Student: The target is a CoA binding domain protein from Bacillota. What is its binding site like?

Tutor: It is mostly helices and loops, with hydrophobic side chains among charged ones. All structures and binding outcomes here are computational predictions, not experimental measurements.

Student: The target sequence is: MTIQQALDQKVWAVIGATDKTEKFGYKIYKCLKDHGYEVYPVNPNVAEVDGDKCYSSLSALPVVPAVVDFVVPESAGLAALDECKELGISTVWLQPGADKPSVVEKAHALNLHVIQDCVLVQLP

The starting binder, a nanobody, is: QLQLVESGGGLVQAGGSMRLSCAASGSIIGALLGWHRQAPGKQRELVAAIVRDRTDYDDSVKGRFTISRDNTKNTVYLQMNSLKVEDTAVYYCARYDQQGGGSIMYWGQGTQVTVSS

In silico complex, binder last:
Amino acid sequence: MTIQQALDQKVWAVIGATDKTEKFGYKIYKCLKDHGYEVYPVNPNVAEVDGDKCYSSLSALPVVPAVVDFVVPESAGLAALDECKELGISTVWLQPGADKPSVVEKAHALNLHVIQDCVLVQLP
Amino acid sequence: QLQLVESGGGLVQAGGSMRLSCAASGSIIGALLGWHRQAPGKQRELVAAIVRDRTDYDDSVKGRFTISRDNTKNTVYLQMNSLKVEDTAVYYCARYDQQGGGSIMYWGQGTQVTVSS
Repeated sequence: MTIQQALDQKVWAVIGATDKTEKFGYKIYKCLKDHGYEVYPVNPNVAEVDGDKCYSSLSALPVVPAVVDFVVPESAGLAALDECKELGISTVWLQPGADKPSVVEKAHALNLHVIQDCVLVQLP
Repeated sequence: QLQLVESGGGLVQAGGSMRLSCAASGSIIGALLGWHRQAPGKQRELVAAIVRDRTDYDDSVKGRFTISRDNTKNTVYLQMNSLKVEDTAVYYCARYDQQGGGSIMYWGQGTQVTVSS
């Protein structure tokens, strides 16, 4: 799957979305939302992001996203990859900083489609 | 071939300030650039990142460090204030390559920052 093919998918989740407006986790979520994506924020420590309900996990989402954007530390990313496999999510988008070699290697071992890029570059 | 050249490192006393510069060989408009650091015995970690007017910082440096850029000079800066001994590291400028199907991070050679007590 190419970067453009992933950007053509309508339903996204952002793991590491946050209500802290100065953080990239907020800015990535807001950018996707403002560009018309059906995007769901996921963060177990946050109740809302930009006025939208934030979900505790991928399994708590009301739909299965086509693309999961990762903006989390290494350990949380490794755990979320297992959840992606269990839920049948095939495409993961690893933001810079969330793409540690261990995370990339595990995503490939799980036969996931891996994109290493930044939504904020692709969607001004 | 993209090149990144850091400058501005050196020795500084705790509580002091230092400004790092990273000159890129090409346009930085629209690109993701960042500063990373690697302390002895530790993994390289992201310190600050910038894309257009959007910035983010590691929590350990927030409020003390400022990333900025000058598009006309193709240069990214890291202003470091209230420096601590824990900030001692080699600082690397990085640019994220946006080629499809994979990503490549371009790195500078690094510049040493040493904070003495």

With each chain numbered sequentially, not by an antibody scheme, does the binder attach better after Q98K?

Tutor: Yes, it is predicted to attach better, and this variant becomes the running best. In CDR3, Q98 lies against target D117 and hydrogen-bonds to target Q122, whereas K98 simply touches Q122. Binder L46 and S103 gain contacts with target G97 and D117 respectively, so the benefit may be indirect.

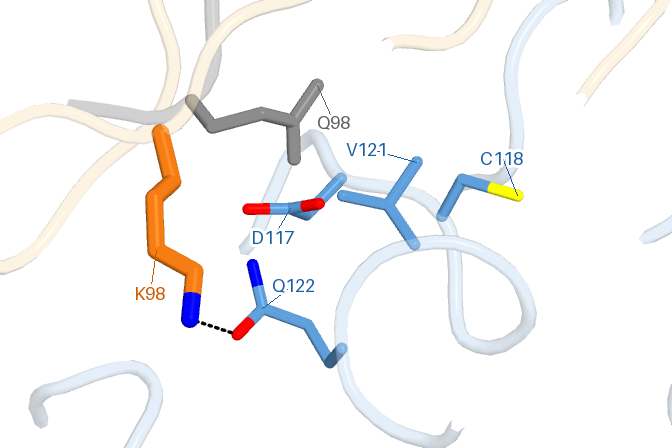
Q98K near target D117, C118, V121 and Q122, with the old side chain gray, the new one orange and target residues blue. The close-ups each come from a single predicted structure, whose polar contacts are dashed; the description keeps to bonds found in a majority of the models.

Student: Does L32N make the binder less effective?

Tutor: Yes, far less effective in the prediction. L32 in CDR1 rests against target P96 and C118, and with asparagine no reliable pose emerges. That nonpolar patch probably suits a polar amide poorly.

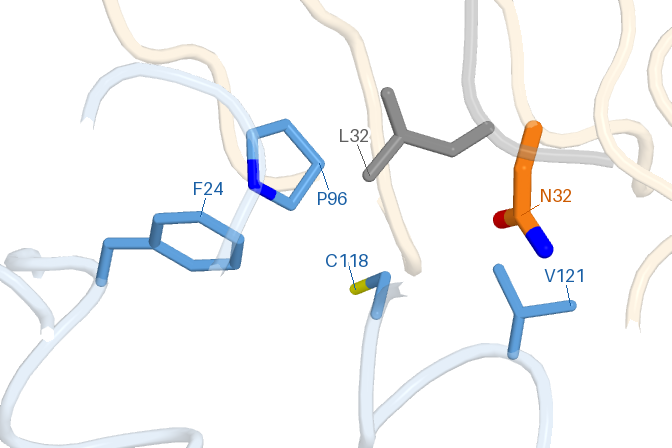
L32N with target F24, P96, C118 and V121.

Student: Does G101R disrupt association with the target?

Tutor: No, predicted association is about the same, so glycine stays. This CDR3 residue grazes target T2 and I3, and arginine only grazes I3, apparently finding no partner for its charge.

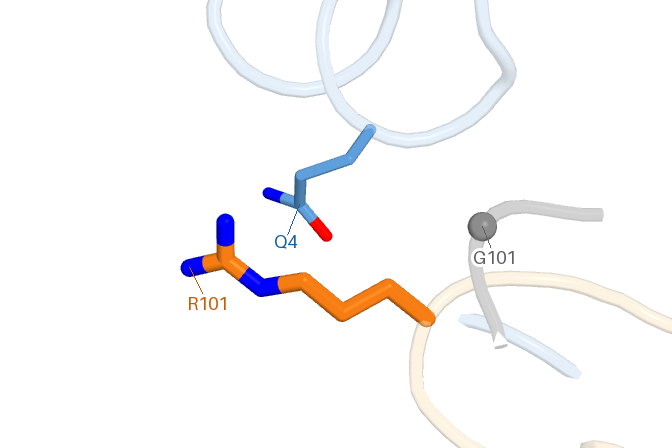
G101R with target Q4.

Student: If we swap in D56N, does the binder hold on any differently?

Tutor: Yes, its modelled hold weakens. D56 in CDR2 forms a salt bridge with target K23, touches target F24 and hydrogen-bonds to its backbone. Neutral asparagine keeps the F24 contacts but loses K23, suggesting that the charge matters.

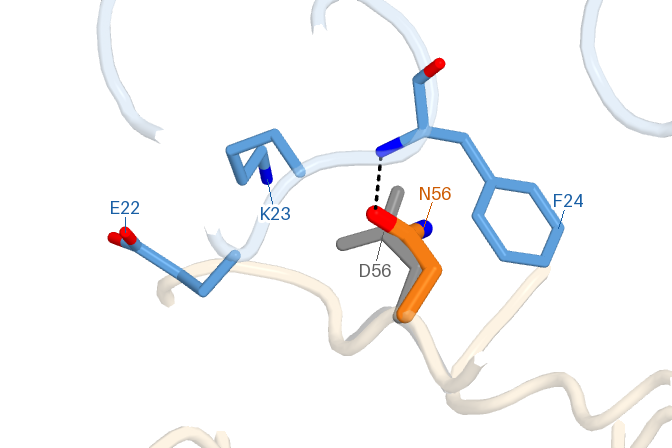
D56N with target E22, K23 and F24.

Student: How does V51I change affinity?

Tutor: Predicted affinity hardly moves, and valine stays. Either side chain at this CDR2 position meets target L120 and V121, so the extra carbon seems merely tolerated. Elsewhere, contacts are both gained and lost.

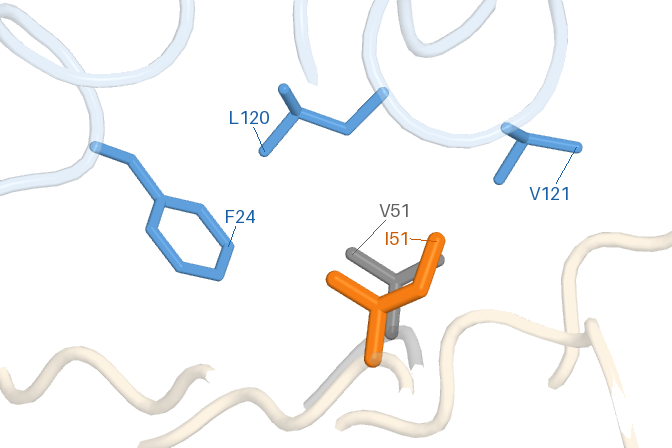
V51I with target F24, L120 and V121.

Student: How does A31Y rank against the running best?

Tutor: Below it in predicted binding. A31 in CDR1 brushes target V121, while the larger tyrosine finds no lasting contact. Binder L46 loses target G97, but other contacts appear, leaving the cause unclear.

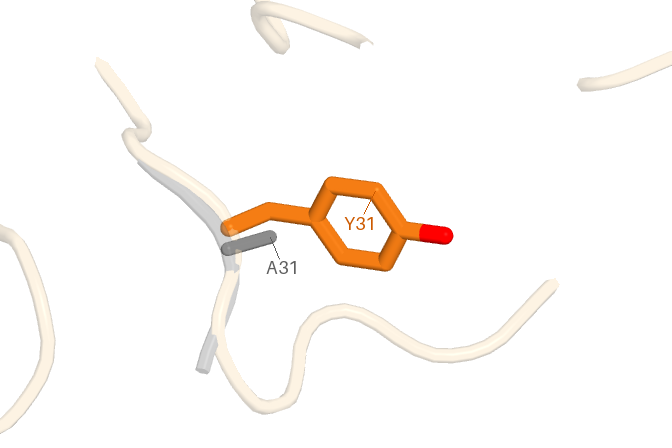
A31Y, with no target residue close enough to draw.

Student: Does the binder attach better after V51P?

Tutor: No, it is predicted to attach far less well. Valine's packing against target L120 and V121 gives way to a complex with no dependable pose. Proline restricts the backbone and lacks an amide hydrogen, so it may distort CDR2.

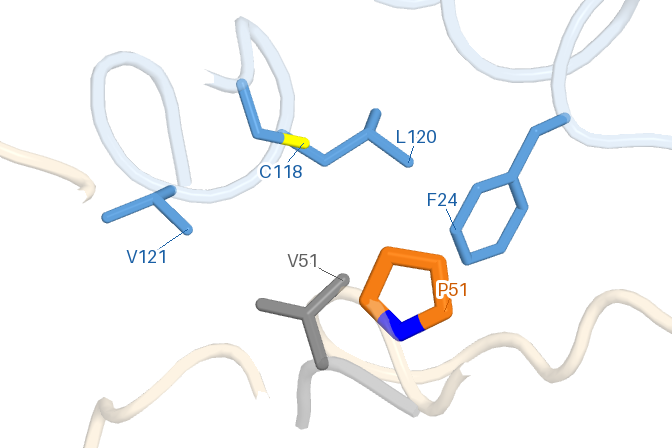
V51P with target F24, C118, L120 and V121.

Student: Does D56R render the binder less effective?

Tutor: Yes, computed binding is far poorer, and the binder cannot be placed with confidence. A long, positive side chain replaces the aspartate paired with target K23, plausibly bringing both repulsion and crowding.

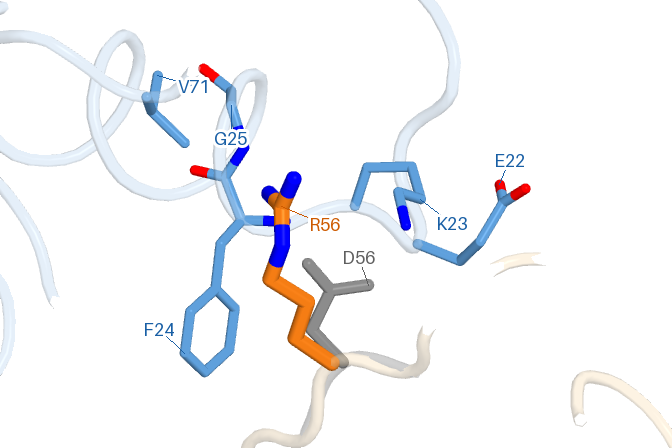
D56R with target E22, K23, F24, G25 and V71.

Student: Does Y96L disrupt association?

Tutor: No, it is predicted to promote association, and it joins Q98K in the running best. In CDR3, Y96 touches target P96 and hydrogen-bonds to target D99; L96 instead meets target C118. The backbones of binder G102 and S103 gain hydrogen bonds to target Q122 and D117 respectively. Some packing is lost elsewhere, but the smaller hydrophobic residue may let the loop settle better.

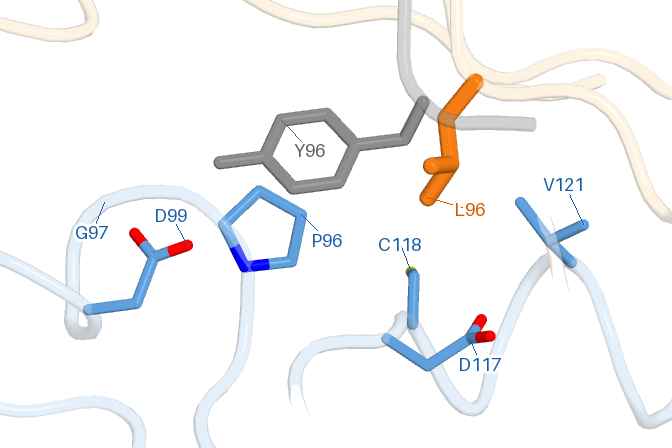
Y96L with target P96, G97, D99, D117, C118 and V121.

Student: With D56Q swapped in, does the hold change?

Tutor: Yes, the predicted hold is far weaker. Glutamine preserves the contacts with target F24 but loses the salt bridge to target K23, and binder Y57 loses its backbone hydrogen bond to that lysine. Extra length may compound the missing charge.

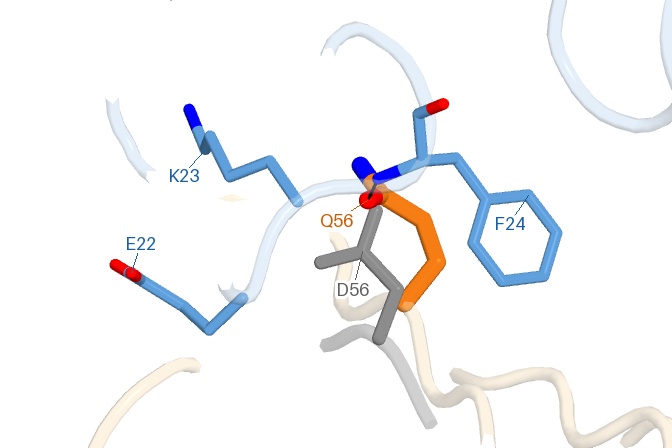
D56Q with target E22, K23 and F24.

Student: What does G102S do to affinity?

Tutor: Computed affinity is roughly unchanged, so glycine remains. Its backbone hydrogen bond to target Q122 disappears, and serine only skims target I3. Gains elsewhere, including binder V51 against target V121, may offset the losses in CDR3.

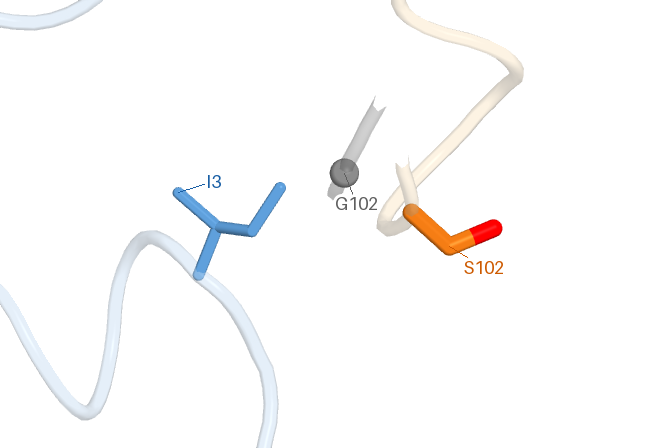
G102S with target I3.

Student: Where does D56P rank against the running best?

Tutor: Far below it in predicted binding, with no trustworthy pose. Proline removes the carboxylate that engages target K23 and the target F24 backbone, and it may also bend CDR2.

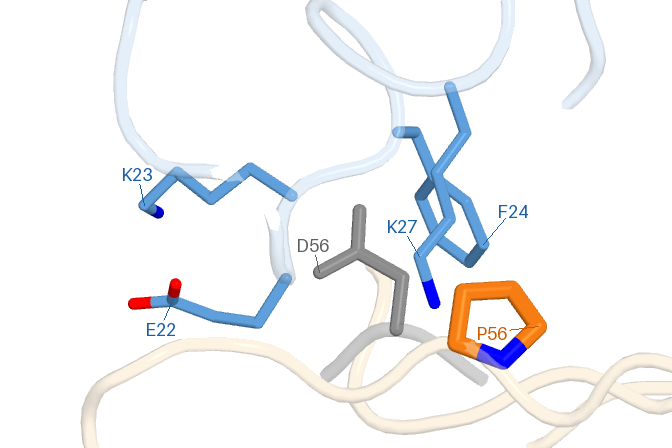
D56P with target E22, K23, F24 and K27.

Student: Is attachment better after A49W?

Tutor: No, modelled attachment is worse. Both alanine and tryptophan at this CDR2 position contact target F24, but the variant brings binder K62 near the similarly positive target K23. The bulky ring may shift the fit unfavorably.

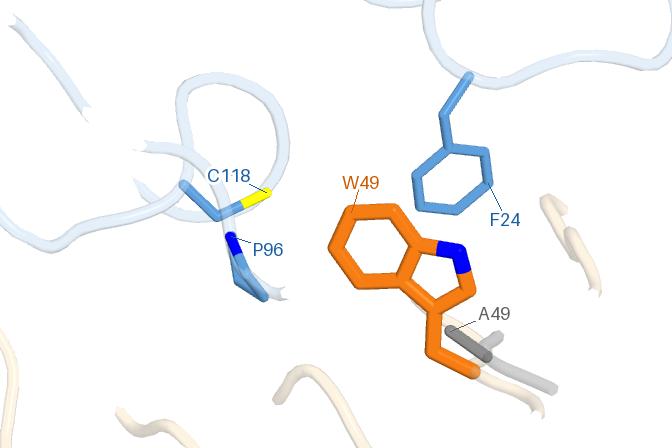
A49W with target F24, P96 and C118.

Student: Does D97A make binding less effective?

Tutor: No, it is predicted to be more effective, and D97A is carried forward. D97 in CDR3 has no stable target contact, and alanine only brushes target V121. Neighboring binder K98 now also rests on V121. Removing an acid with no target partner near a hydrophobic surface may be what helps.

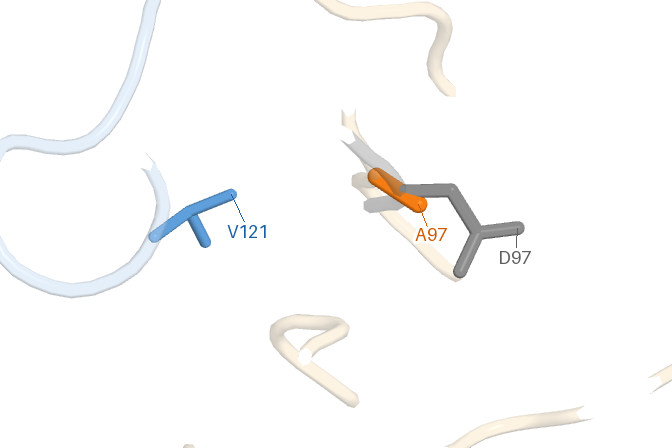
D97A with target V121.

Student: Is association disrupted by S103V?

Tutor: Yes, severely, according to the prediction. S103 in CDR3 hydrogen-bonds to target D117 and Q122, with a backbone bond to D117 as well. Valine lies against target Q116 and D117 without those bonds, so this polar spot seems to need the small hydroxyl side chain.

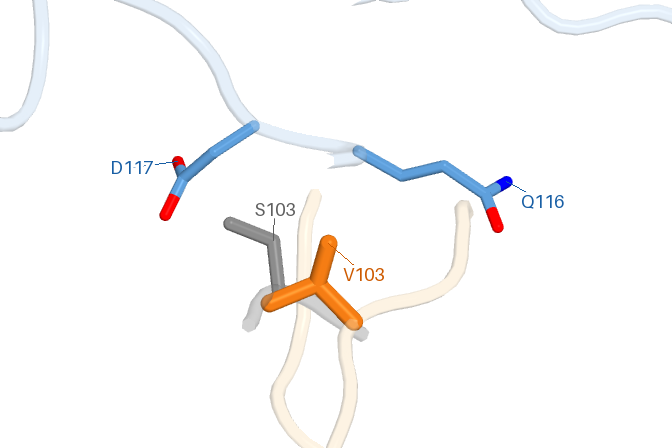
S103V with target Q116 and D117.

Student: Does swapping in L32F alter the binder's hold?

Tutor: Yes, it is expected to hold on better, and L32F enters the running best. Leucine by now contacts target C118, whereas phenylalanine reaches target F24 and P96. Binder V51 also gains target F24, and binder M105 gains target P96. The aromatic ring probably fills this hydrophobic patch more fully.

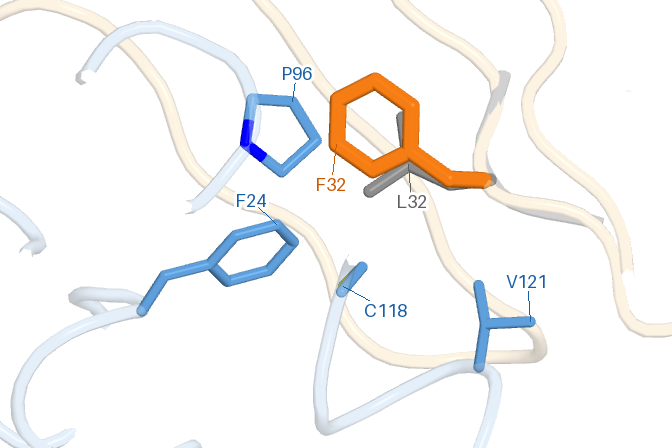
L32F with target F24, P96, C118 and V121.

Student: How does G102E affect affinity?

Tutor: Predicted affinity stays about the same, and the substitution is not kept. Glycine now lightly touches target I3, D117 and Q122, while glutamate makes no persistent contact, so its charge apparently adds little.

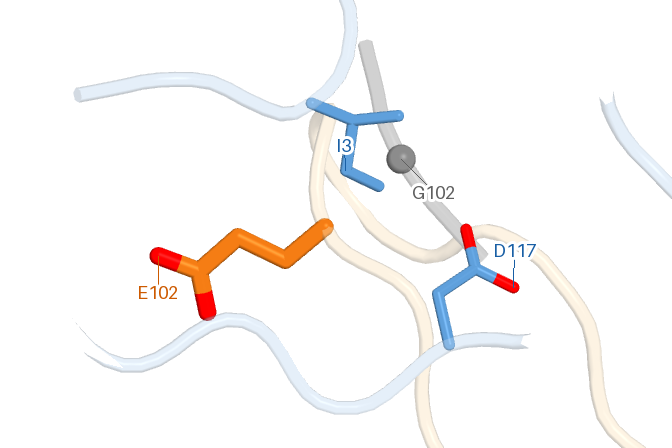
G102E with target I3 and D117.

Student: How should T55D be ranked against the running best?

Tutor: Level with it in computed binding, so threonine stays. Aspartate keeps this CDR2 position's backbone hydrogen bond to target K27 and adds a salt bridge to it. However, binder F32 and V51 lose target F24, which may cancel any benefit.

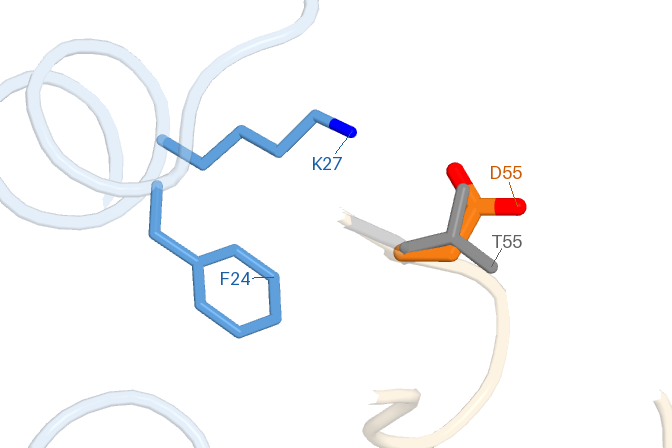
T55D with target F24 and K27.

Student: Which variant is best overall?

Tutor: Q98K+Y96L+D97A+L32F, which has a confidently modelled interface and is predicted to bind far better than the start. Its sequence is: QLQLVESGGGLVQAGGSMRLSCAASGSIIGAFLGWHRQAPGKQRELVAAIVRDRTDYDDSVKGRFTISRDNTKNTVYLQMNSLKVEDTAVYYCARLAKQGGGSIMYWGQGTQVTVSS

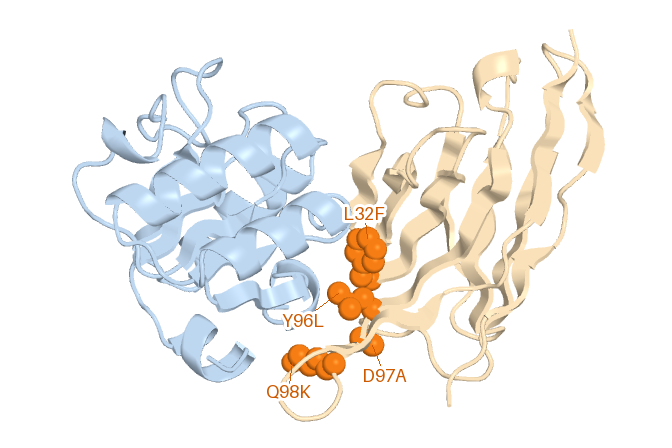
The final complex, with the target pale blue, the binder pale orange and the side chains of Q98K+Y96L+D97A+L32F as orange spheres.

Student: What does this target want from a binder?

Tutor: The predictions favor well-fitted hydrophobic side chains: binder F32 against target F24 and P96, binder L96 beside target C118, and valine or isoleucine at binder position 51 against target L120 and V121. Near target V121 and Q122, they prefer binder A97 and K98 to aspartate and glutamine.

They also favor specific polar anchors. Binder D56 offers target K23 a short, negative side chain that none of its tested replacements matches, and binder S103 supplies hydrogen bonds to target D117 and Q122.

In the binder, they disfavor proline at 51 or 56, a neutral or positive residue at 56, asparagine at 32, valine at 103, and bulky aromatics at 31 or 49. The substitutions tried at 55, 101 and 102 make little predicted difference, even when one adds a salt bridge.